# Sequence changes in a 68-residue minibinder against a MarR-family regulator

The target is a MarR-family transcriptional regulator from Thermodesulfobacteriota, possibly a single domain of it. Proteins of this family typically bind DNA and control gene expression.

Target sequence: MSFIMTESLAFIVYRTAMKLRTEMLRRLKPFGVTPEQWLVLDCLAEQDGVSQRELAGRTFKDNPATTRILDKLMALGLIRRDDNNTDRRAFFIVITDKGRDLRDRILPIAEEMNEDAGRGISVENKTRLFALMNHLQKNMDGQ

Starting design sequence: SKEEKRRRKEYLVEFLRGAAQVLLDQAAEIAADDDLSDIDLDEIEYLESKARTFQKQAAKLAKEIANE

In silico complex, binder last:
């Protein structure tokens, strides 16, 4: 392995993220949703009835990717669109009873994975890790 | 500078090849399961397709470096 590949912050973060995502995919298998679909369901369970733009801003910050995920969730009956009476082109994204039930059944699985991923890492070091990741992101923003 | 631009290309080639291998390793890990769902199959195809794209981009950059 080259020096760059063993010392690159970008590569270490990328590889870690992919490993965590693949493990979450494996754990979500009984529920028939992807990690991205789970994220949207969890966000809506916390704050329902939001516009697609608002949801994209809270999750992926990418409107085309968010649209694709919402289409699949609607096809599964986990979310729906509610029309705005004052503007027929405006709509809000609403989690269904089926979607909320599924989110509630996945939540303990997600909590367990988070606990497993953090096993052996102190609360202090987890706090430092979050701060360091935020710092890297801010450096890329040119601030 | 010309040397700095060359170093950036060399770094990107190494990153793309490493990232492609990560994606292929993850696809192989999913594929090793005896009970593959439709989601698993879609994910394998997505990961392998993305790895092929990274490999193609790395090969293009490597040829540019070799031709300088």

Every structure and every effect on binding described here is computed by a prediction model; nothing is measured.

The starting design lays two helices and the loop between them against the target. The target surface combines greasy and aromatic residues (Phe3, Ile4, Phe11, Tyr14, Met18, Leu25) with positively charged ones (Arg15, Lys19, Arg21, Arg26, Lys29), and ends in a loop at Gly32 to Thr34. On binder helix 1, Tyr11, Phe15, Ala19 and Val22 cover the greasy part, Glu14 hydrogen-bonds to target Ser2, and Gln26 to target Thr22. Binder acids face the positive charges: Glu29 pairs with Arg26, Asp33 and Asp40 with Lys29, and Glu43 with Arg21. Ile39, on helix 2, rests on Gly32 and Val33.

Each variant below is compared with the running best, which at first is the starting design.

## 1. Alanine 19 to tyrosine, glutamate 43 to aspartate

This variant changes one residue on each binder helix, and computed binding goes down sharply. The running best is unchanged. Ala19 sits against target Tyr14, while Glu43 pairs with target Arg21 and touches Leu25. Neither new side chain is placed with confidence. Tyrosine is much bulkier than alanine and aspartate is shorter than glutamate, so either could disturb the fit; the pair cannot be separated here.

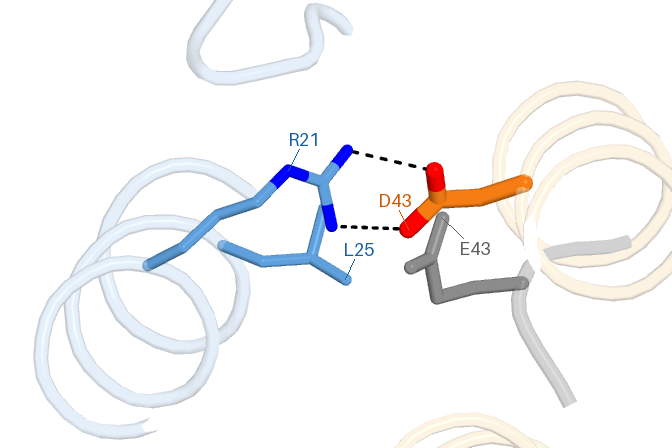
Close-up of glutamate 43 to aspartate, with the old side chain in gray, the new one in orange and target residues Arg21 and Leu25 in blue. Dashes in these pictures mark polar contacts in a single prediction; some don't hold up in repeat predictions, and the text doesn't count them.

## 2. Aspartate 35 to glutamate

The change lengthens an acidic side chain in the binder's loop, and computed binding stays about level. The running best is kept. Before and after, residue 35 hydrogen-bonds to target Lys29 through its own backbone. That contact does not depend directly on the side chain, and the negative charge is also retained, which probably explains why the extra length matters so little.

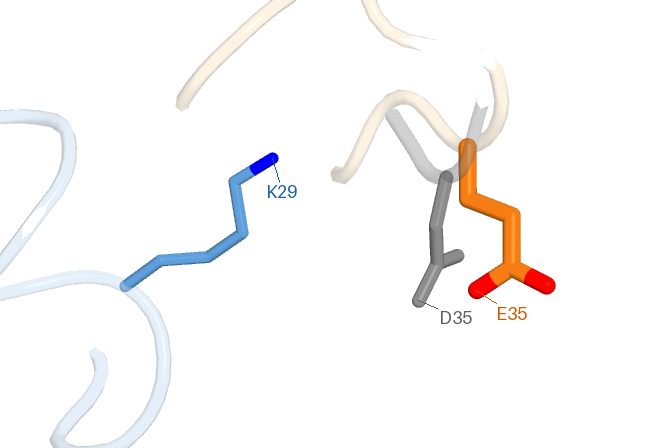
Close-up of aspartate 35 to glutamate, with target residue Lys29.

## 3. Phenylalanine 15 to leucine, isoleucine 39 to methionine

Two greasy residues are exchanged for other greasy residues, and computed binding goes down plainly. The running best stands. Phe15 covers target Ala10 and Phe11 from helix 1; Ile39 covers Gly32 and Val33 from helix 2. The model does not settle on a position for either replacement. Leucine lacks the aromatic ring of phenylalanine and methionine is more flexible than isoleucine, so a looser fit is plausible, but the loss cannot be assigned to one of them.

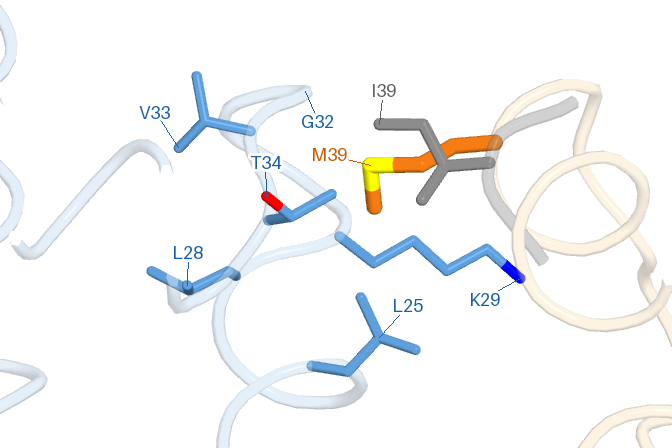
Close-up of isoleucine 39 to methionine, with target residues Leu25, Leu28, Lys29, Gly32, Val33 and Thr34.

## 4. Leucine 23 to asparagine, glutamate 29 to lysine

Both changes fall on binder helix 1, and computed binding goes up sharply. This variant becomes the running best, so Asn23 and Lys29 are carried forward. Leu23 makes only slight contact with target Tyr14 and Met18, whereas Asn23 hydrogen-bonds to Tyr14. At position 29, the salt bridge with Arg26 disappears and lysine merely grazes Thr22. Gln26 also gains contact with Lys19. The new polar link may help, but the two changes arrive together, and the contacts do not show why giving up a salt bridge is tolerated.

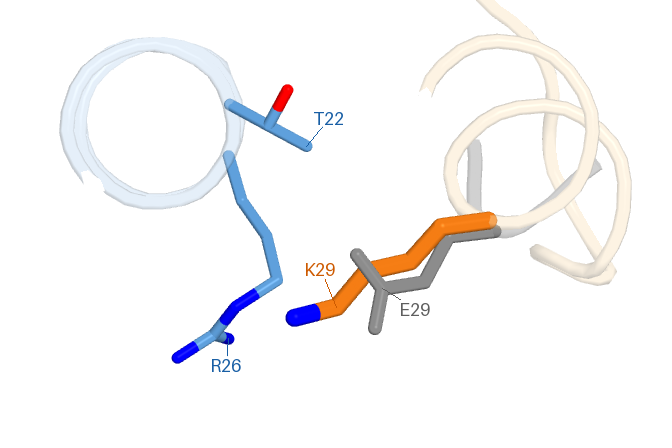
Close-up of glutamate 29 to lysine, with target residues Thr22 and Arg26.

## 5. Glutamate 14 to serine

A long acidic side chain on helix 1 becomes a short neutral one, and computed binding goes down sharply. The running best is retained. Glu14 hydrogen-bonds to target Ser2 and lies against Ile4; Ser14 loses both contacts and touches Met5 instead. Nearby, Phe15 leaves Ile4 for Met5 and Tyr14, and Gln26 loses Lys19. Serine is probably too short to replace what glutamate does here.

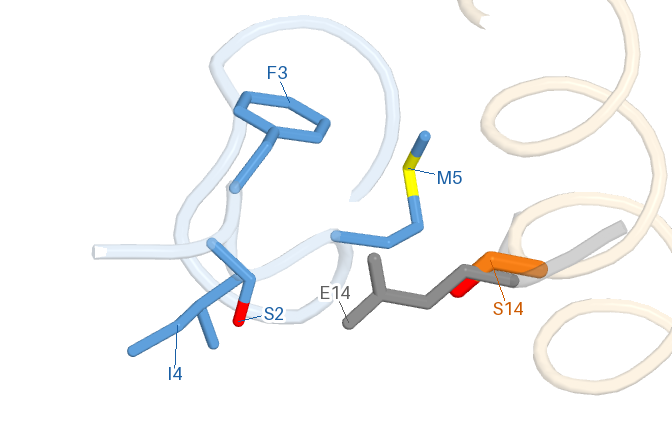
Close-up of glutamate 14 to serine, with target residues Ser2, Phe3, Ile4 and Met5.

## 6. Lysine 50 to glutamate

This change reverses a charge on helix 2, and computed binding goes down sharply. The running best does not move. Lys50 has only a slight contact with target Tyr14, and Glu50 has no steady contact at all. Gln26, on the other helix, also loses its packing against Met18 and Lys19. Reversing the charge may disturb the surroundings, but so large a drop is not accounted for by the contacts at position 50.

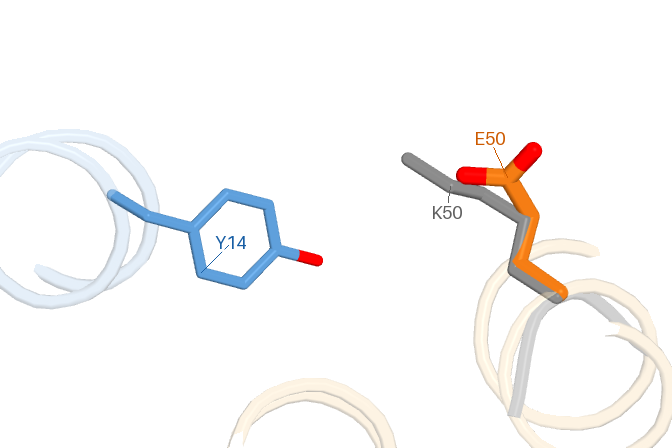
Close-up of lysine 50 to glutamate, with target residue Tyr14.

## 7. Glutamine 26 to aspartate

A neutral polar side chain on helix 1 becomes a shorter, charged one, and computed binding goes down sharply. The running best remains in place. Gln26 does two jobs: it hydrogen-bonds to target Thr22 and lies against Met18 and Lys19. Asp26 has no reliable placement. Its shorter reach is a likely handicap, since glutamine spans several target residues at once.

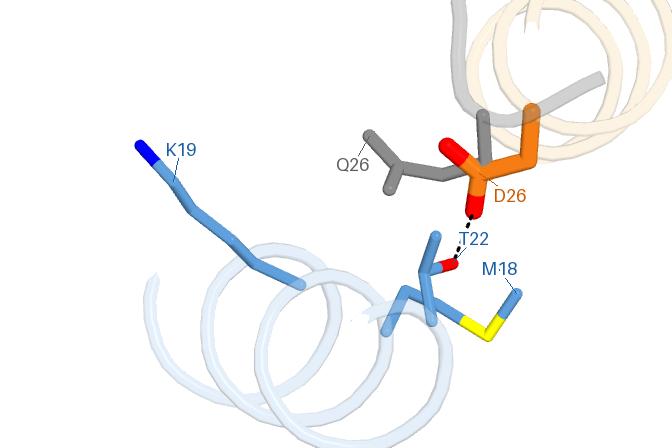
Close-up of glutamine 26 to aspartate, with target residues Met18, Lys19 and Thr22.

## 8. Glutamate 43 to glutamine

The change removes a negative charge on helix 2 while nearly preserving size, and computed binding goes up plainly. Gln43 joins the running best. The salt bridge between Glu43 and target Arg21 becomes a hydrogen bond from Gln43 to the same arginine, and packing against Leu25 persists. Ile39 loses its contact with Val33. The contact list alone would not predict a gain; one possible reading is that a neutral polar group suits this spot better than a charged one.

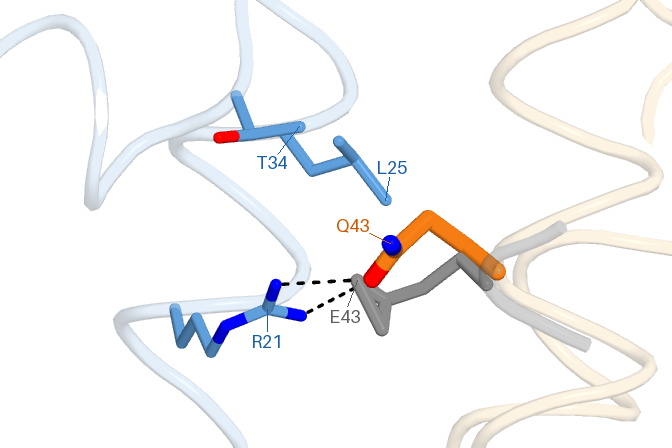
Close-up of glutamate 43 to glutamine, with target residues Arg21, Leu25 and Thr34.

## 9. Glycine 18 to aspartate, leucine 47 to isoleucine

One change adds a charged side chain to helix 1 and the other reshapes a greasy residue on helix 2; computed binding goes down sharply. The running best is unaltered. Gly18 only grazes target Phe11, while Asp18 presses on Ile4 and Phe11. Leu47 has slight contact with Met18, and Ile47 with Arg21. A charge set against greasy residues is a plausible cost, though the variant does not isolate it.

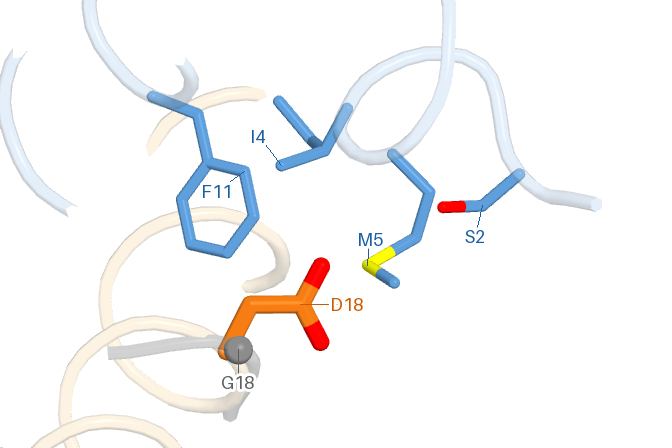
Close-up of glycine 18 to aspartate, with target residues Ser2, Ile4, Met5 and Phe11.

## 10. Glycine 18 to aspartate, leucine 36 to tyrosine

The same change at position 18 now comes with a larger aromatic residue in the loop, and computed binding goes down sharply. The running best holds. In it, Gly18 and Leu36 make only slight contact, with target Phe11 and Lys29 respectively. Neither replacement has a dependable position. Asp18 is common to this variant and the previous one, which raises suspicion about a charged side chain there, but neither tests it alone.

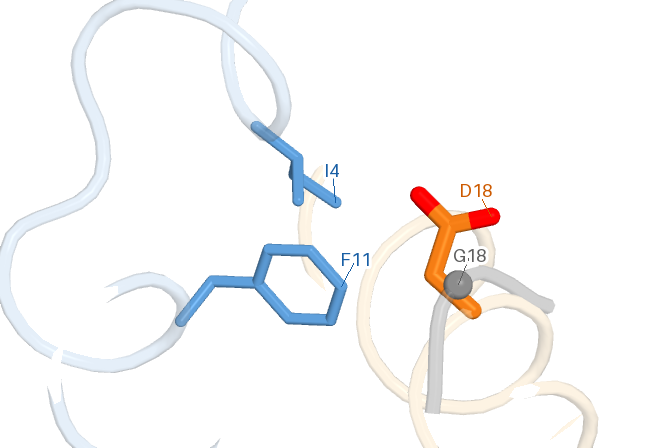
Close-up of glycine 18 to aspartate, with target residues Ile4 and Phe11.

## 11. Tyrosine 11 to phenylalanine

This change removes a single hydroxyl group from helix 1, and computed binding is essentially unchanged. The running best keeps its tyrosine. Tyr11 lies against target Phe3 and Ile4 and hydrogen-bonds to Ser8. Phe11 keeps only the contact with Phe3. The aromatic ring, present in both, may supply most of what this position offers, with the hydrogen bond adding little to the prediction.

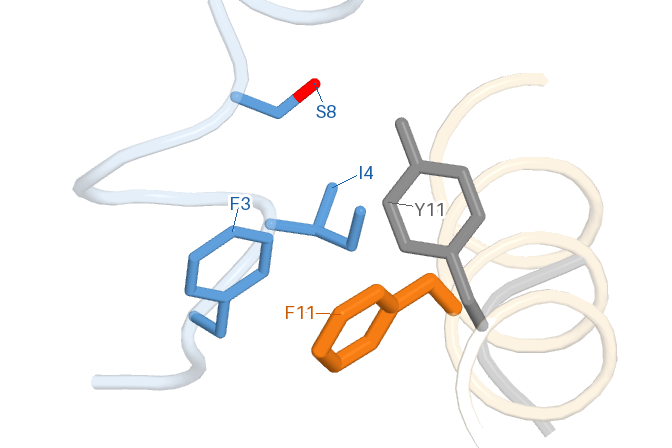
Close-up of tyrosine 11 to phenylalanine, with target residues Phe3, Ile4 and Ser8.

## 12. Phenylalanine 15 to glutamate

An aromatic side chain on helix 1 becomes an acidic one, and computed binding goes down sharply. The running best is not replaced. Phe15 fills a greasy area formed by target Ile4, Ala10 and Phe11. Glu15 finds no trustworthy position. A negative charge is poorly suited to greasy surroundings, which likely accounts for much of the loss.

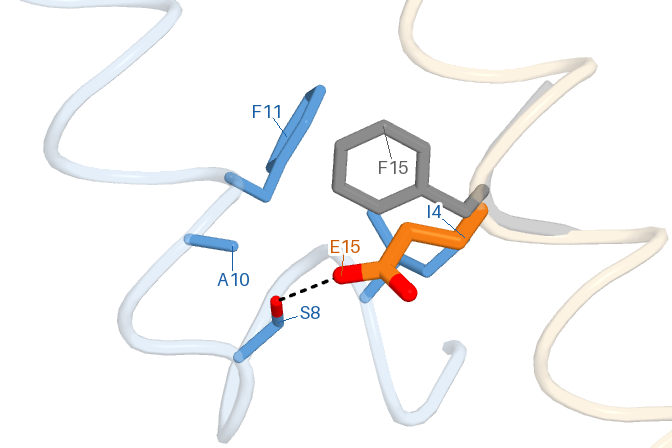
Close-up of phenylalanine 15 to glutamate, with target residues Ile4, Ser8, Ala10 and Phe11.

## 13. Isoleucine 39 to tyrosine, glutamine 43 to tryptophan

Two large aromatic residues enter helix 2 together, and computed binding goes down sharply. The running best is untouched. Ile39 rests on target Gly32, and Gln43 hydrogen-bonds to Arg21 while lying against Leu25. Neither aromatic side chain is confidently placed. Added bulk is a reasonable suspect, and tryptophan is also a poor stand-in for glutamine's polar group, but the two effects remain entangled.

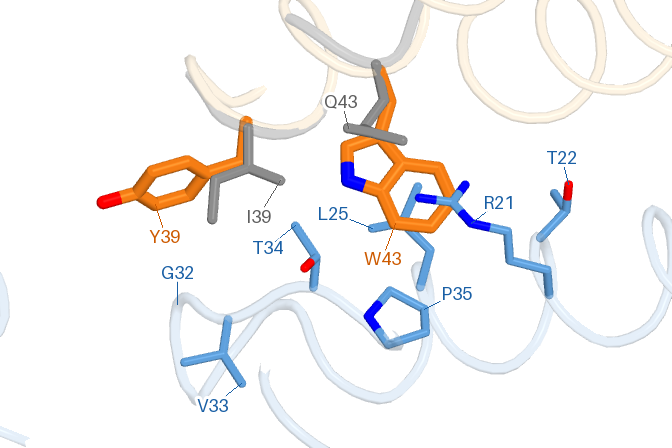
The variant with isoleucine 39 to tyrosine and glutamine 43 to tryptophan, laid onto the earlier design's pose, with target residues Arg21, Thr22, Leu25, Gly32, Val33, Thr34 and Pro35.

## 14. Glutamine 43 to methionine

This change swaps a polar side chain for a greasy one of similar length, and computed binding goes down sharply. The running best retains Gln43. Glutamine both hydrogen-bonds to target Arg21 and packs against Leu25. The model gives Met43 no firm position. Methionine could in principle satisfy Leu25, but it cannot replace glutamine's hydrogen-bonding group, a probable weakness beside an arginine.

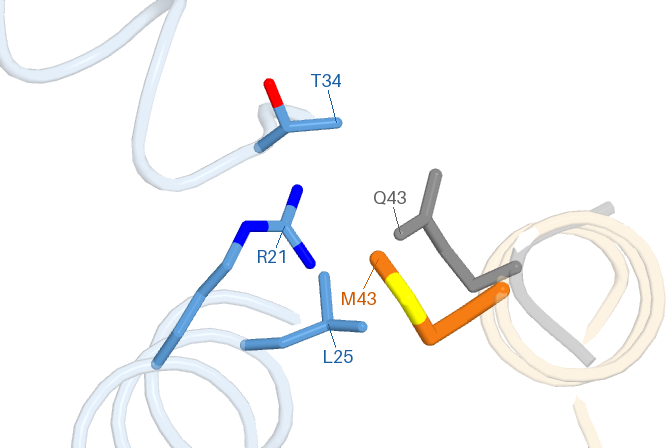
Close-up of glutamine 43 to methionine, with target residues Arg21, Leu25 and Thr34.

## 15. Glutamine 43 to aspartate

Here the same position receives a shorter, negatively charged side chain, and computed binding goes down sharply. The running best stays put. Asp43 forms a salt bridge with target Arg21 and still touches Leu25, but its charge lies near that of target Glu36. Ile39 gains contacts with Lys29, Val33 and Thr34, while Val22 loses Arg15 and Gln26 loses Met18 and Lys19. Repulsion from Glu36 may contribute; a salt bridge alone is evidently not enough for the model.

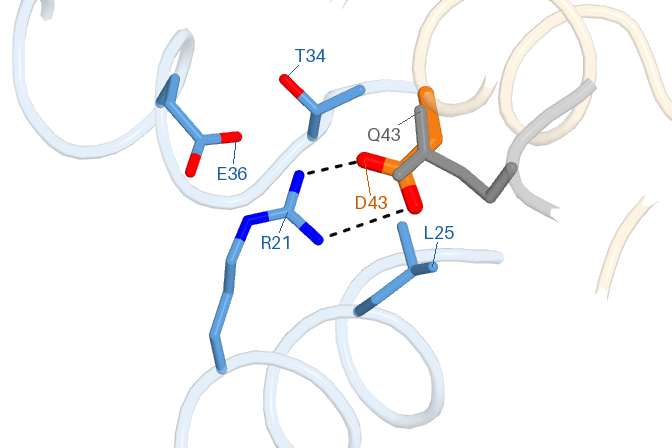
Close-up of glutamine 43 to aspartate, with target residues Arg21, Leu25, Thr34 and Glu36.

## 16. Aspartate 33 to glutamate

The change extends an acidic side chain in the loop, and computed binding barely shifts. The running best keeps Asp33. Both acids form a salt bridge with target Lys29, and Glu33 also lies against Arg26. The shared negative charge probably matters more than the length, so the added contact brings no clear benefit.

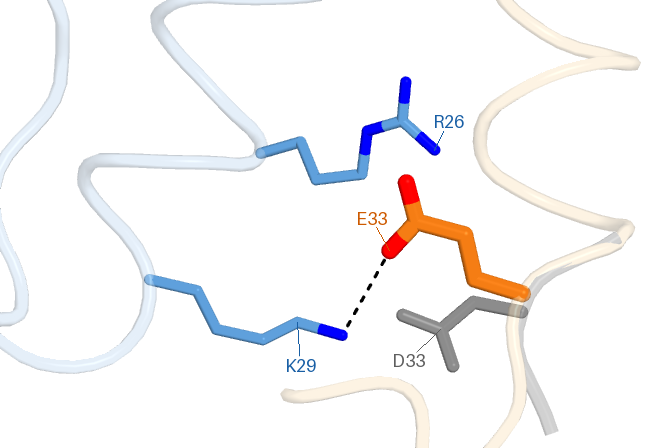
Close-up of aspartate 33 to glutamate, with target residues Arg26 and Lys29.

## 17. Valine 22 to tyrosine

A compact greasy residue on helix 1 becomes a large aromatic one, and computed binding goes down sharply. The running best is preserved. Val22 touches target Phe11, Tyr14, Arg15 and Met18 together, an unusually crowded set of neighbors. Tyr22 has no convincing placement. The likely problem is size: a side chain that already meets four residues leaves little room for a much larger one.

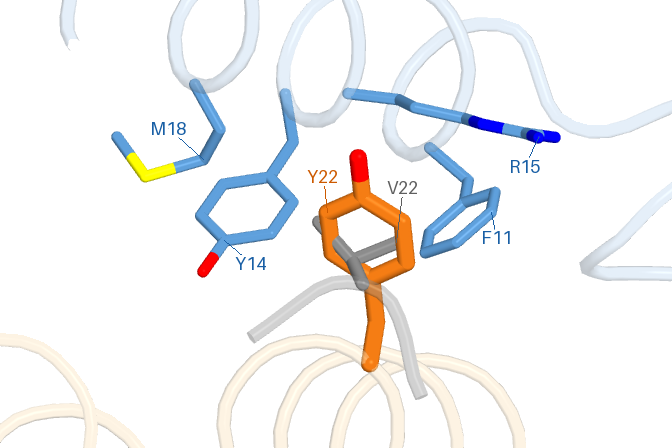
Close-up of valine 22 to tyrosine, with target residues Phe11, Tyr14, Arg15 and Met18.

## 18. Aspartate 40 to methionine

An acidic side chain on helix 2 becomes a long greasy one, and computed binding goes up plainly. Met40 enters the running best. Asp40 has a salt bridge with target Lys29; Met40 instead lies against that lysine. Elsewhere, Asp33 gains a salt bridge with Arg26 and Ile39 regains contact with Val33. Methionine can pack along the greasy part of a lysine side chain, which may offset the lost charge pair.

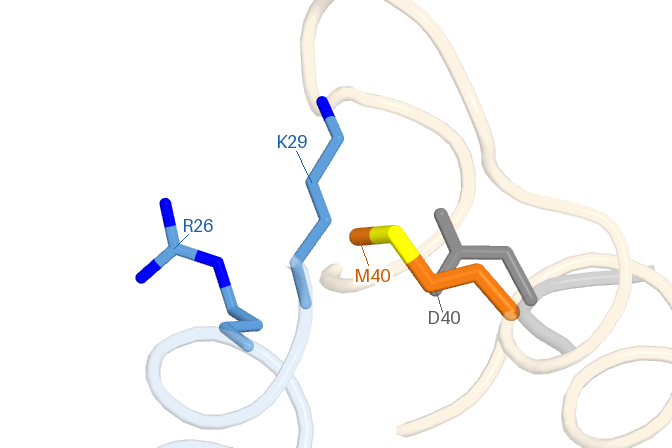
Close-up of aspartate 40 to methionine, with target residues Arg26 and Lys29.

## The best design

The overall best is this last variant, which carries Asn23, Lys29, Met40 and Gln43. Its computed binding is far above that of the starting design, and its interface is predicted with confidence.

Final design sequence: SKEEKRRRKEYLVEFLRGAAQVNLDQAAKIAADDDLSDIMLDQIEYLESKARTFQKQAAKLAKEIANE

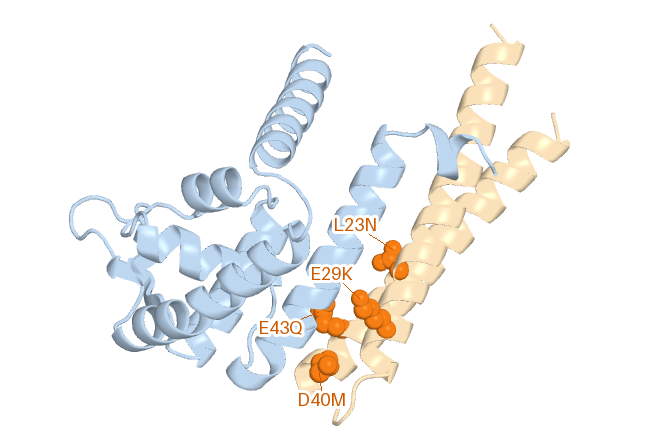
The whole final complex, with the target in pale blue, the binder in pale orange and the side chains that differ from the start as orange spheres.

## What this target wants from a binder

The predictions favor a greasy, closely fitted center on helix 1. Phe15 serves target Ile4, Ala10 and Phe11, and a charge there is heavily penalized. Val22 should stay compact. An aromatic residue suits position 11, with or without a hydroxyl. Ala19 and Gly18 are best left small, although their larger replacements were only tried alongside other changes.

Around that center, polar side chains need the right length. Glu14 reaches target Ser2 and Ile4, and Gln26 reaches Met18, Lys19 and Thr22; the shorter replacements tried are much worse. Asn23 and Lys29 are favored as a pair, with their separate contributions unknown. Lys50 is worth keeping, even though its contacts do not explain why.

In the loop, an acid at 33 or 35 is enough, and aspartate and glutamate are nearly interchangeable. On helix 2, Ile39 is the safest choice by the evidence available, but both alternatives came with a second change. Met40 is preferred to aspartate against target Lys29. Position 43 is the most exacting: glutamine beats glutamate, methionine and aspartate beside target Arg21 and Leu25.

The broader lesson is to avoid charge in the greasy center, bulk where neighbors are already close, and the assumption that more salt bridges mean stronger predicted binding. On this positively charged surface, two of the favored changes, at 40 and 43, each replace a salt bridge with a neutral contact.